Designing a minibinder against a cyanobacterial DUF433 protein

The target is a DUF433 domain-containing protein from Cyanobacteriota.

Its sequence, which may represent one domain of the protein, is: MTMKELEKKLLALTPSEKSQAIQLLVESLSNTWQGIEKTQGVCGGDARIAKTRIPIWSLVNYRIMGANDVRILQEFPHLSAADLANAWAYAEAHPEEIQAAIARNEEP

The site combines helices and loops. Target residues Trp57, Ser58, Leu59, Asn61, Tyr62 and Met65 lie on a helical stretch, with Arg71, Glu75 and Arg104 to Glu106 also in helices. The loops supply Gly41 to Cys43, Lys51 to Pro55, Phe76, His78, Leu79, Glu107 and Pro108.

The starting design is a helical minibinder of 74 residues that cannot be placed on the target with confidence: SDPYKPAAFRMMGALAIARAVRLGARDIEEDALRLVRKDFRAFGYDPDDEEDGEDLRRLEASVRRGVARLEALR

All structures and binding outcomes described here are computed predictions, not measurements. Each mutant is made from the best design so far and compared with it.

1. Ala18Met changes the binder's first helix, where the alanine has no assignable contacts because the starting pose is uncertain. As a result of the change, predicted affinity decreases. The mutant has no reliable pose either, so there is no structural explanation to offer, and Ala18 stays.

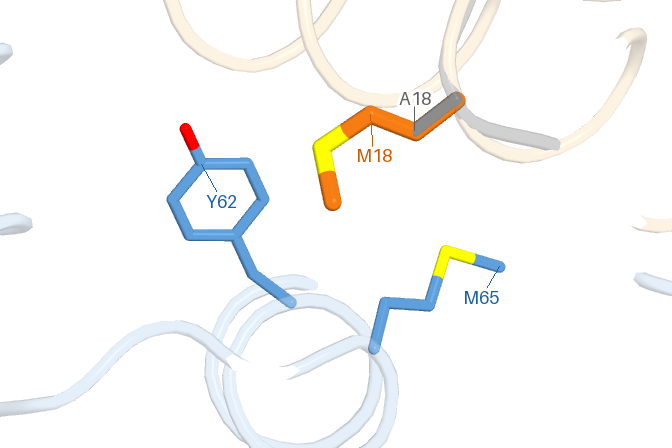
Ala18Met, with the old binder overlaid on the new pose, showing the old side chain in gray, the new one in orange and target Tyr62 and Met65 in blue. Dashes in these pictures mark polar contacts in a single prediction; a bond that most other predictions lack is treated as absent in the text.

2. Asp39Glu lengthens an acidic side chain in the binder's second helix, again with no known partners. One would expect this mutant to bind more weakly than the starting design. Its placement remains unresolved, leaving the cost of the extra methylene unexplained, and the change is dropped.

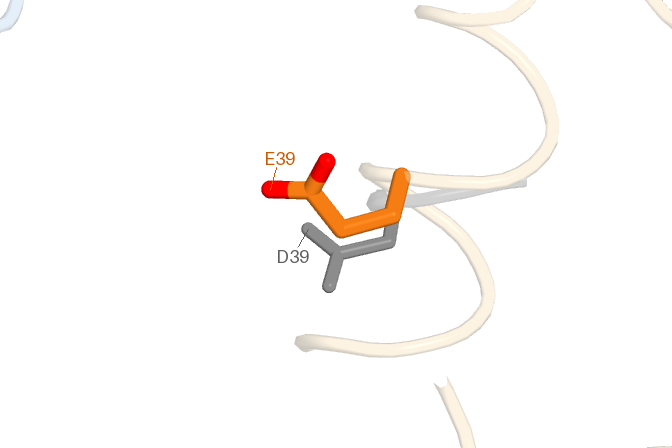
Asp39Glu, with the old binder overlaid on the new pose and no target residue near enough to draw.

3. Ala14Asn puts an amide on the first helix, replacing a methyl group whose contacts are likewise undefined. The mutant shows far better predicted binding. The binder now takes up a definite pose, in which Asn14 lies against target Tyr62 and hydrogen-bonds to it. A directional bond to the tyrosine plausibly helps fix the helix in one register. Ala14Asn is carried forward.

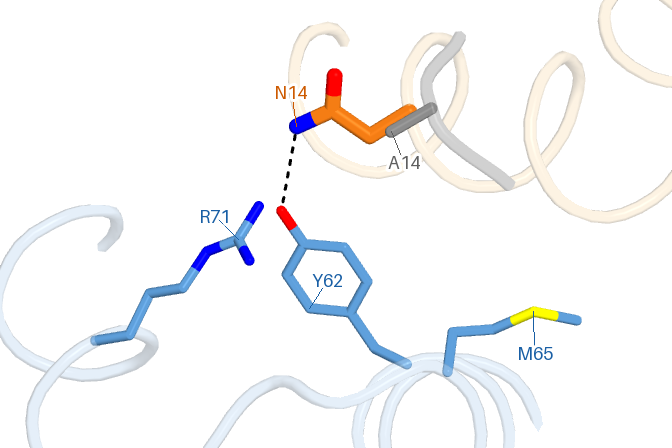
Ala14Asn with target Tyr62, Met65 and Arg71.

4. Leu15Ile alters the next binder residue, which rests against target Asn61, Tyr62 and Met65. As a result, computed affinity falls. Isoleucine keeps Tyr62 and Met65 but loses Asn61, and binder Asn14 no longer packs against Tyr62, although binder Tyr4 gains a hydrogen bond to the target His78 backbone. Branching closer to the main chain probably disturbs the fit around Tyr62. Leu15 is retained.

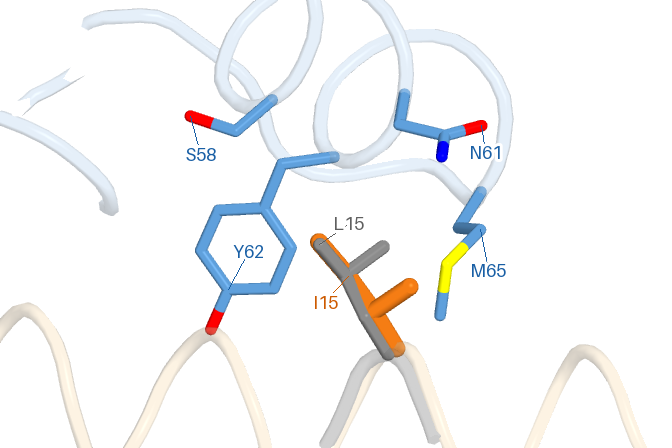
Leu15Ile with target Ser58, Asn61, Tyr62 and Met65.

5. Ala7Ile enlarges a first-helix side chain that sits against target Phe76. One would expect this mutant to bind far more weakly than the best design so far. It can no longer be placed reliably on the target. The likely reason is that a branched side chain has too little room between the helix and the aromatic ring, and the change is discarded.

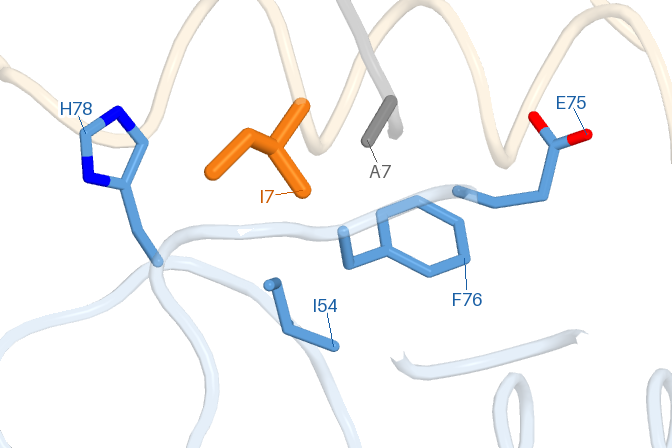
Ala7Ile with target Ile54, Glu75, Phe76 and His78.

6. Tyr4Phe removes the hydroxyl from a first-helix ring nestled among target Thr52, Ile54, His78 and Leu79. The mutant shows essentially unchanged binding in the prediction. Phenylalanine meets the same residues, which suggests that the ring does the work in this partly hydrophobic patch and the hydroxyl adds little. With no clear gain, Tyr4 stays.

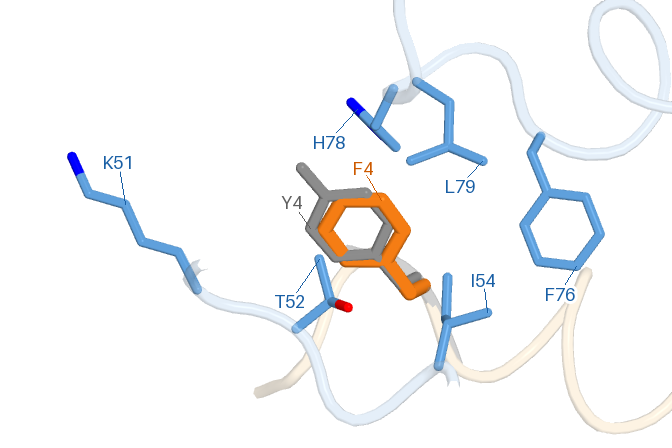
Tyr4Phe with target Thr52, Ile54, His78 and Leu79 among the residues drawn.

7. Phe43His replaces a second-helix ring that covers target Ile54, Pro55, Trp57 and Ser58. With this change, modelled affinity decreases. Histidine keeps Pro55 and hydrogen-bonds to Ser58 and the Arg53 backbone, but gives up Ile54 and Trp57. Packing is also lost between binder Met11 and target Leu59, and between binder Asn14 and target Tyr62, while binder Tyr4 gains a bond to the target His78 backbone. The new hydrogen bonds apparently do not repay the lost nonpolar contact, so Phe43 remains.

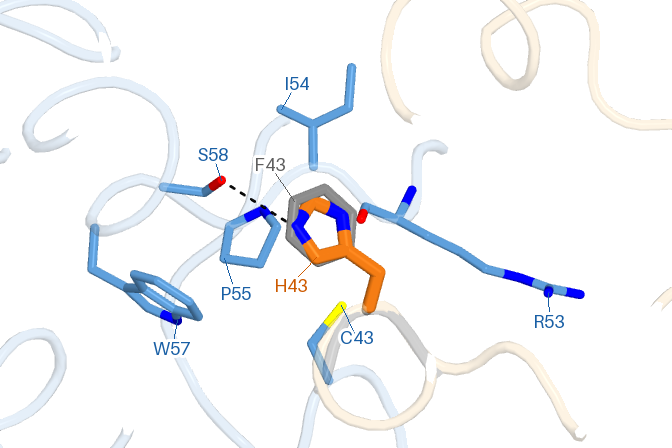
Phe43His with target Cys43, Arg53, Ile54, Pro55, Trp57 and Ser58.

8. Ala7Gly takes away the binder methyl group that leans on target Phe76. One would expect this mutant to bind more tightly than the best design so far. Glycine only grazes target Glu75 and Phe76. It usually costs a helix some stability, so the gain suggests a tight spot, where removing even a methyl lets the helix settle better. That would also account for the isoleucine result. Ala7Gly is carried forward alongside Ala14Asn.

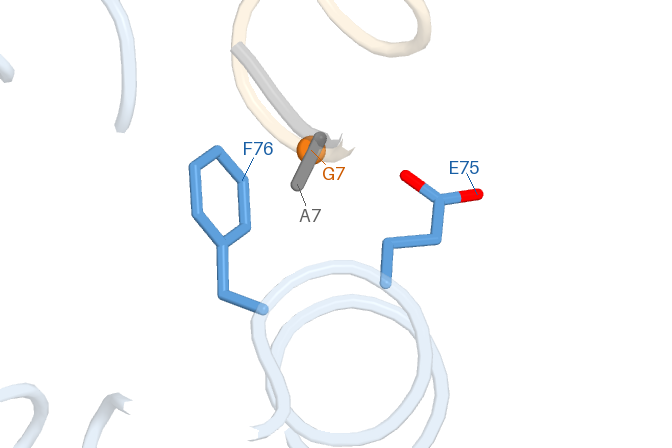
Ala7Gly with target Glu75 and Phe76.

9. Pro3Tyr changes the loop just before the binder's first helix, where proline lies against target His78. The mutant shows much poorer predicted binding. Tyrosine still contacts His78 and even adds a backbone hydrogen bond to it, so the contacts do not explain the loss. Proline's restricted backbone may be what shapes the entry into the helix, and it is kept.

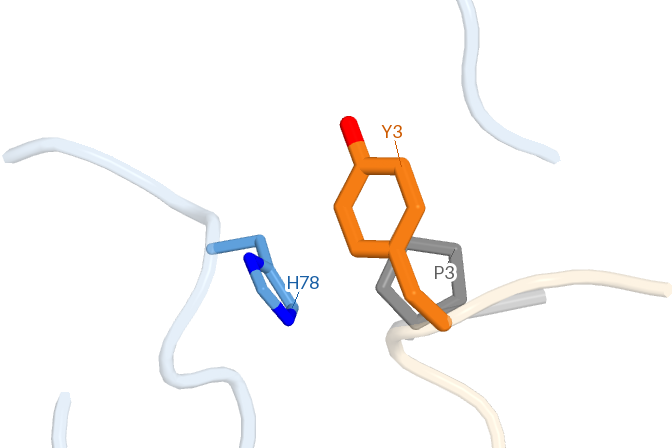
Pro3Tyr with target His78.

10. Tyr4Thr puts a short, branched side chain in place of the binder ring that contacts target Thr52, Ile54, His78 and Leu79. As a result, predicted affinity drops. Threonine reaches Thr52 and Ile54 but falls short of His78 and Leu79. Since phenylalanine is tolerated, this position seems to need a side chain large enough to span the whole patch. Tyr4 stays.

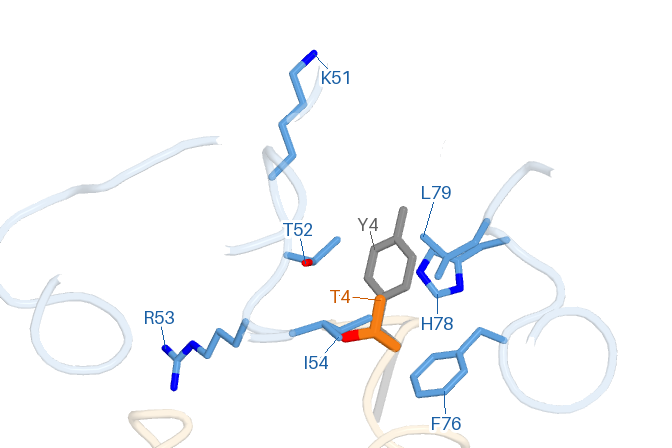
Tyr4Thr with target Lys51 to Ile54, Phe76, His78 and Leu79.

11. Pro3Thr substitutes a small polar residue for the binder proline beside target His78. One would expect this mutant to bind far more weakly than the best design so far. The His78 contact survives, so again the contacts give no reason. Two quite different replacements both fare badly, which points toward the ring shape or rigidity of proline itself. The change is dropped.

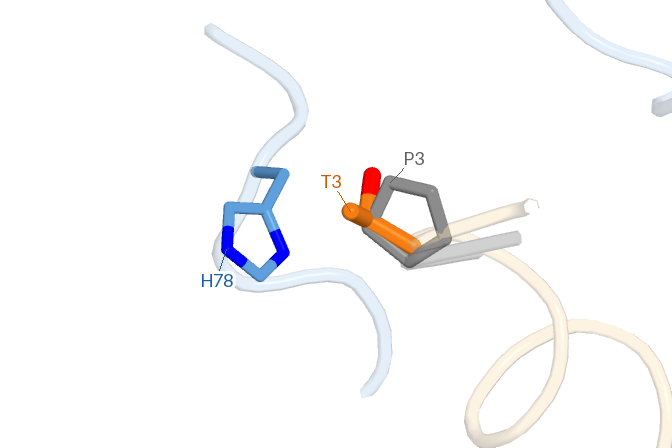
Pro3Thr with target His78.

12. Glu71Leu swaps a charge for a hydrophobic group on the binder's third helix, where the glutamate makes no lasting contact with the target. After the change, computed affinity holds about level. Leucine finds no steady partner either, presumably because the position lies outside the interface, and the binder keeps Glu71.

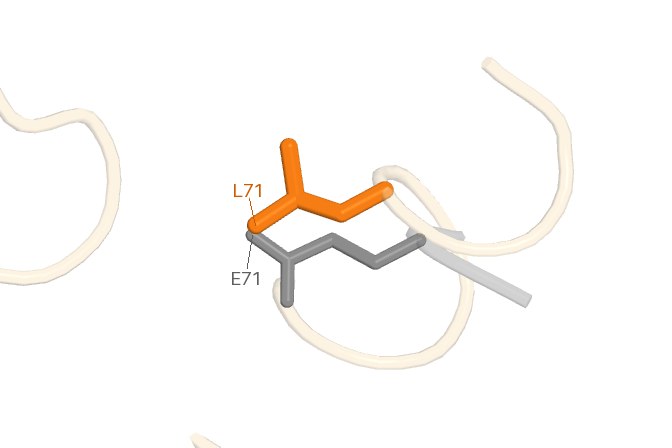
Glu71Leu, with no target residue near enough to draw.

13. Tyr45Gln changes the loop after the binder's second helix, where the tyrosine lies against target Arg53. The mutant shows far poorer modelled binding, and its position on the target becomes uncertain. An aromatic ring offers arginine a broad, electron-rich face, and a flexible amide is probably a poor substitute for it. Tyr45 is retained.

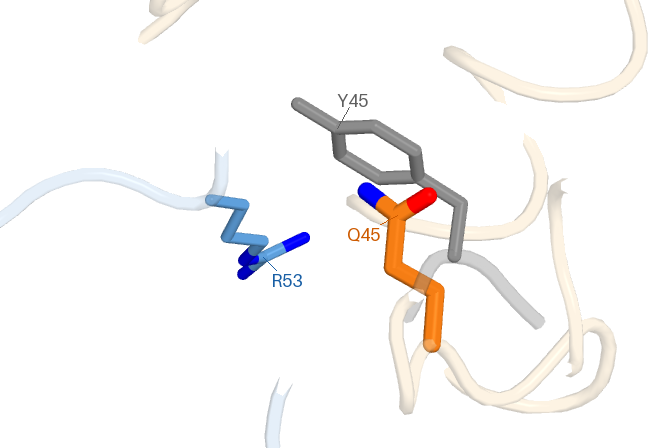
Tyr45Gln with target Arg53.

14. Gly7Leu adds a large aliphatic side chain where the binder's glycine just brushes target Glu75 and Phe76. One would expect this mutant to bind much more weakly than the best design so far. As with isoleucine, no dependable pose emerges. Glycine ahead of alanine, with both bulky residues far behind, is the order that a shortage of space would produce. Gly7 stays.

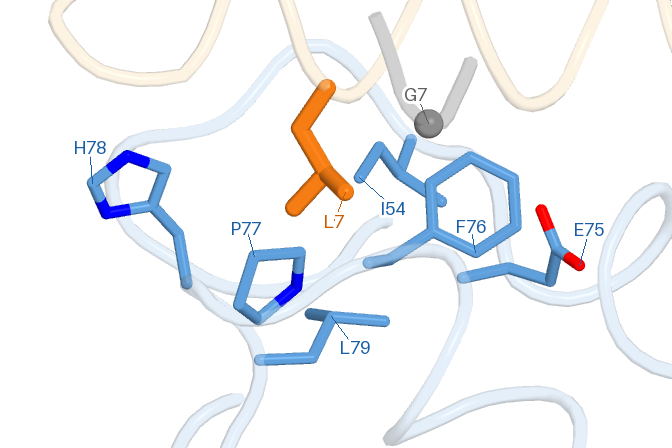
Gly7Leu with target Ile54 and Glu75 to Leu79.

15. Leu23Tyr alters a residue late in the first helix that makes only glancing contact with target Glu106. The mutant shows about the same predicted binding. Tyrosine sits more fully against Glu106, and binder Leu35 picks up target Pro108, but binder Arg10 also comes close to the similarly charged target Arg71. The added packing and the repulsion may cancel, or both may matter little. The change is not adopted.

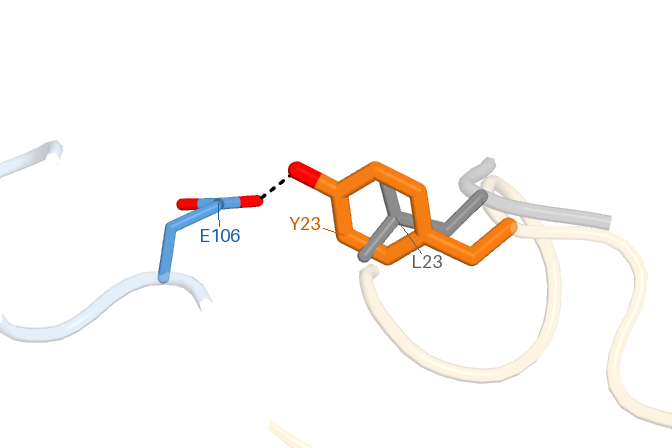
Leu23Tyr with target Glu106.

16. Asn14Val places a nonpolar side chain where the binder's asparagine both touches and hydrogen-bonds to target Tyr62. As a result, predicted affinity falls sharply. Valine still lies against the tyrosine, but its side chain cannot form the bond. Contact alone therefore seems insufficient here, though valine's modest helix propensity may add to the loss. Asn14 remains.

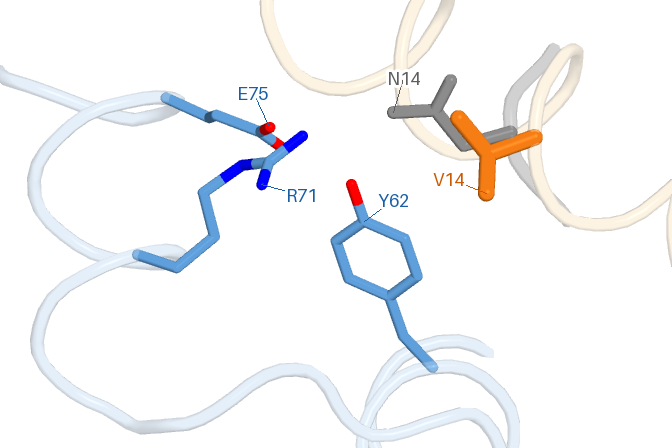
Asn14Val with target Tyr62, Arg71 and Glu75.

17. Tyr45Ile exchanges the binder ring next to target Arg53 for a branched aliphatic group. One would expect this mutant to bind far more weakly than the best design so far. The pose is again ill-defined. Neither polar glutamine nor hydrophobic isoleucine stands in for tyrosine, which suggests that its flat ring or its reach matters. The change is discarded.

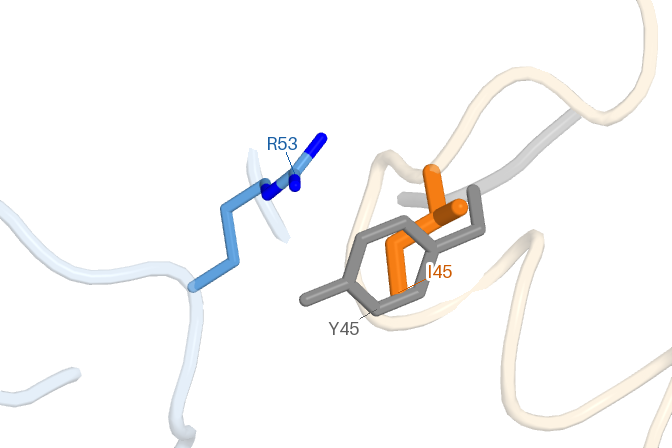
Tyr45Ile with target Arg53.

18. Gly44Asp adds an acidic side chain to the same binder loop, where glycine makes a backbone hydrogen bond to target Arg53. The mutant shows better computed binding. Aspartate preserves that bond and gains contact with target Cys43, which may explain the improvement. A negative charge near Arg53 could also help, although no salt bridge is seen. Gly44Asp is carried forward.

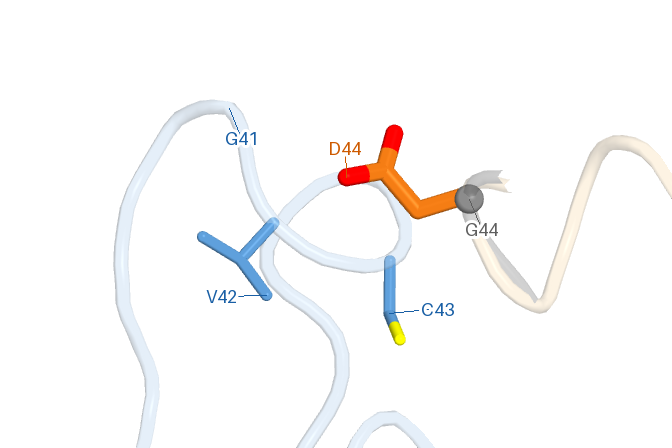
Gly44Asp with target Gly41, Val42 and Cys43.

19. Asn14Ala restores the binder's original residue where asparagine now hydrogen-bonds to target Tyr62 and rests against Met65. As a result of this reversal, modelled affinity decreases greatly. Alanine scarcely reaches Tyr62, and both the bond and the Met65 contact are gone. Together with the valine mutant, this argues that the hydrogen bond still matters with the other changes in place. Asn14 is kept.

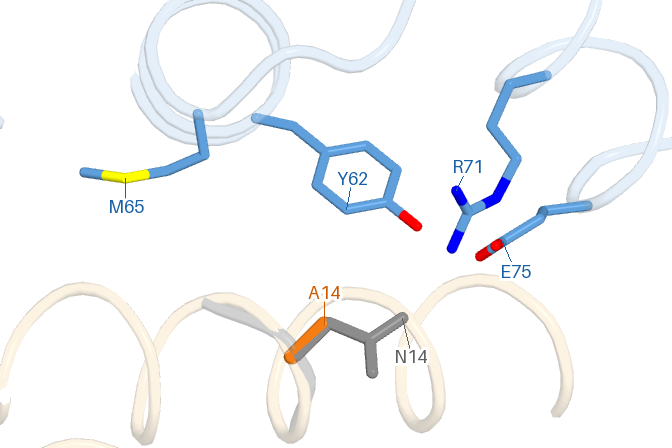
Asn14Ala with target Tyr62, Met65, Arg71 and Glu75.

The best design overall is Ala7Gly + Ala14Asn + Gly44Asp. It is predicted to bind far better than the starting design, and its interface is modelled with confidence.

Its sequence is: SDPYKPGAFRMMGNLAIARAVRLGARDIEEDALRLVRKDFRAFDYDPDDEEDGEDLRRLEASVRRGVARLEALR

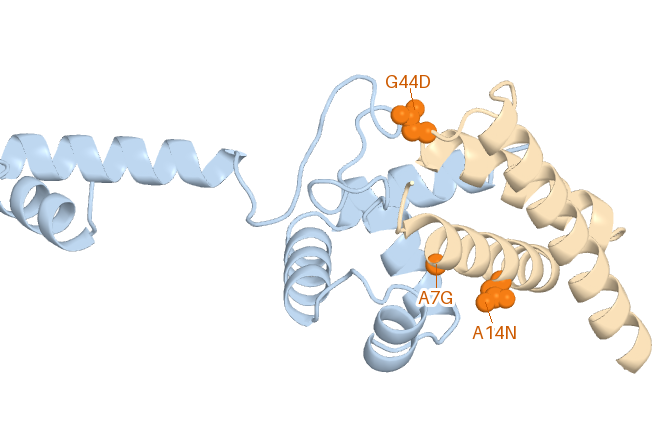
The whole final complex, with the target in pale blue, the binder in pale orange and the side chains that differ from the start as orange spheres.

The predictions favor a binder whose first helix lies close against the target. That means glycine at binder position 7, opposite target Phe76, and asparagine at 14 to hydrogen-bond with target Tyr62. They also favor proline at 3 beside target His78, a tyrosine or phenylalanine ring at 4 spanning target Thr52, Ile54, His78 and Leu79, and leucine over isoleucine at 15. At the end of the second helix and in the following loop, they favor phenylalanine at 43 over the target's Ile54, Pro55 and Trp57, aspartate at 44 beside target Cys43, and tyrosine at 45 against target Arg53.

Other contacts complete the modelled interface, although no mutant tests their worth in this pose. Binder Met11 lies among target Ser58, Leu59, Tyr62 and Phe76, while binder Arg10, Ala18 and Ala42 meet target Glu75, Met65 and Trp57, respectively. Binder Arg19, Arg34, Leu35 and Lys38 engage the target's C-terminal residues, with Arg34 and Lys38 hydrogen-bonding to the backbone there.

The predictions argue against bulk at binder position 7, a small nonpolar residue at 14, replacing the proline at 3, and removing the rings at 4 or 45. They also disfavor trading hydrophobic packing for hydrogen bonds at 43, and show no clear return from the peripheral changes at 23 and 71. On this target, extra contacts alone do not ensure better predicted binding: what seems to count is a close fit, aromatic rings where there is surface to cover, and a well-placed hydrogen bond to target Tyr62.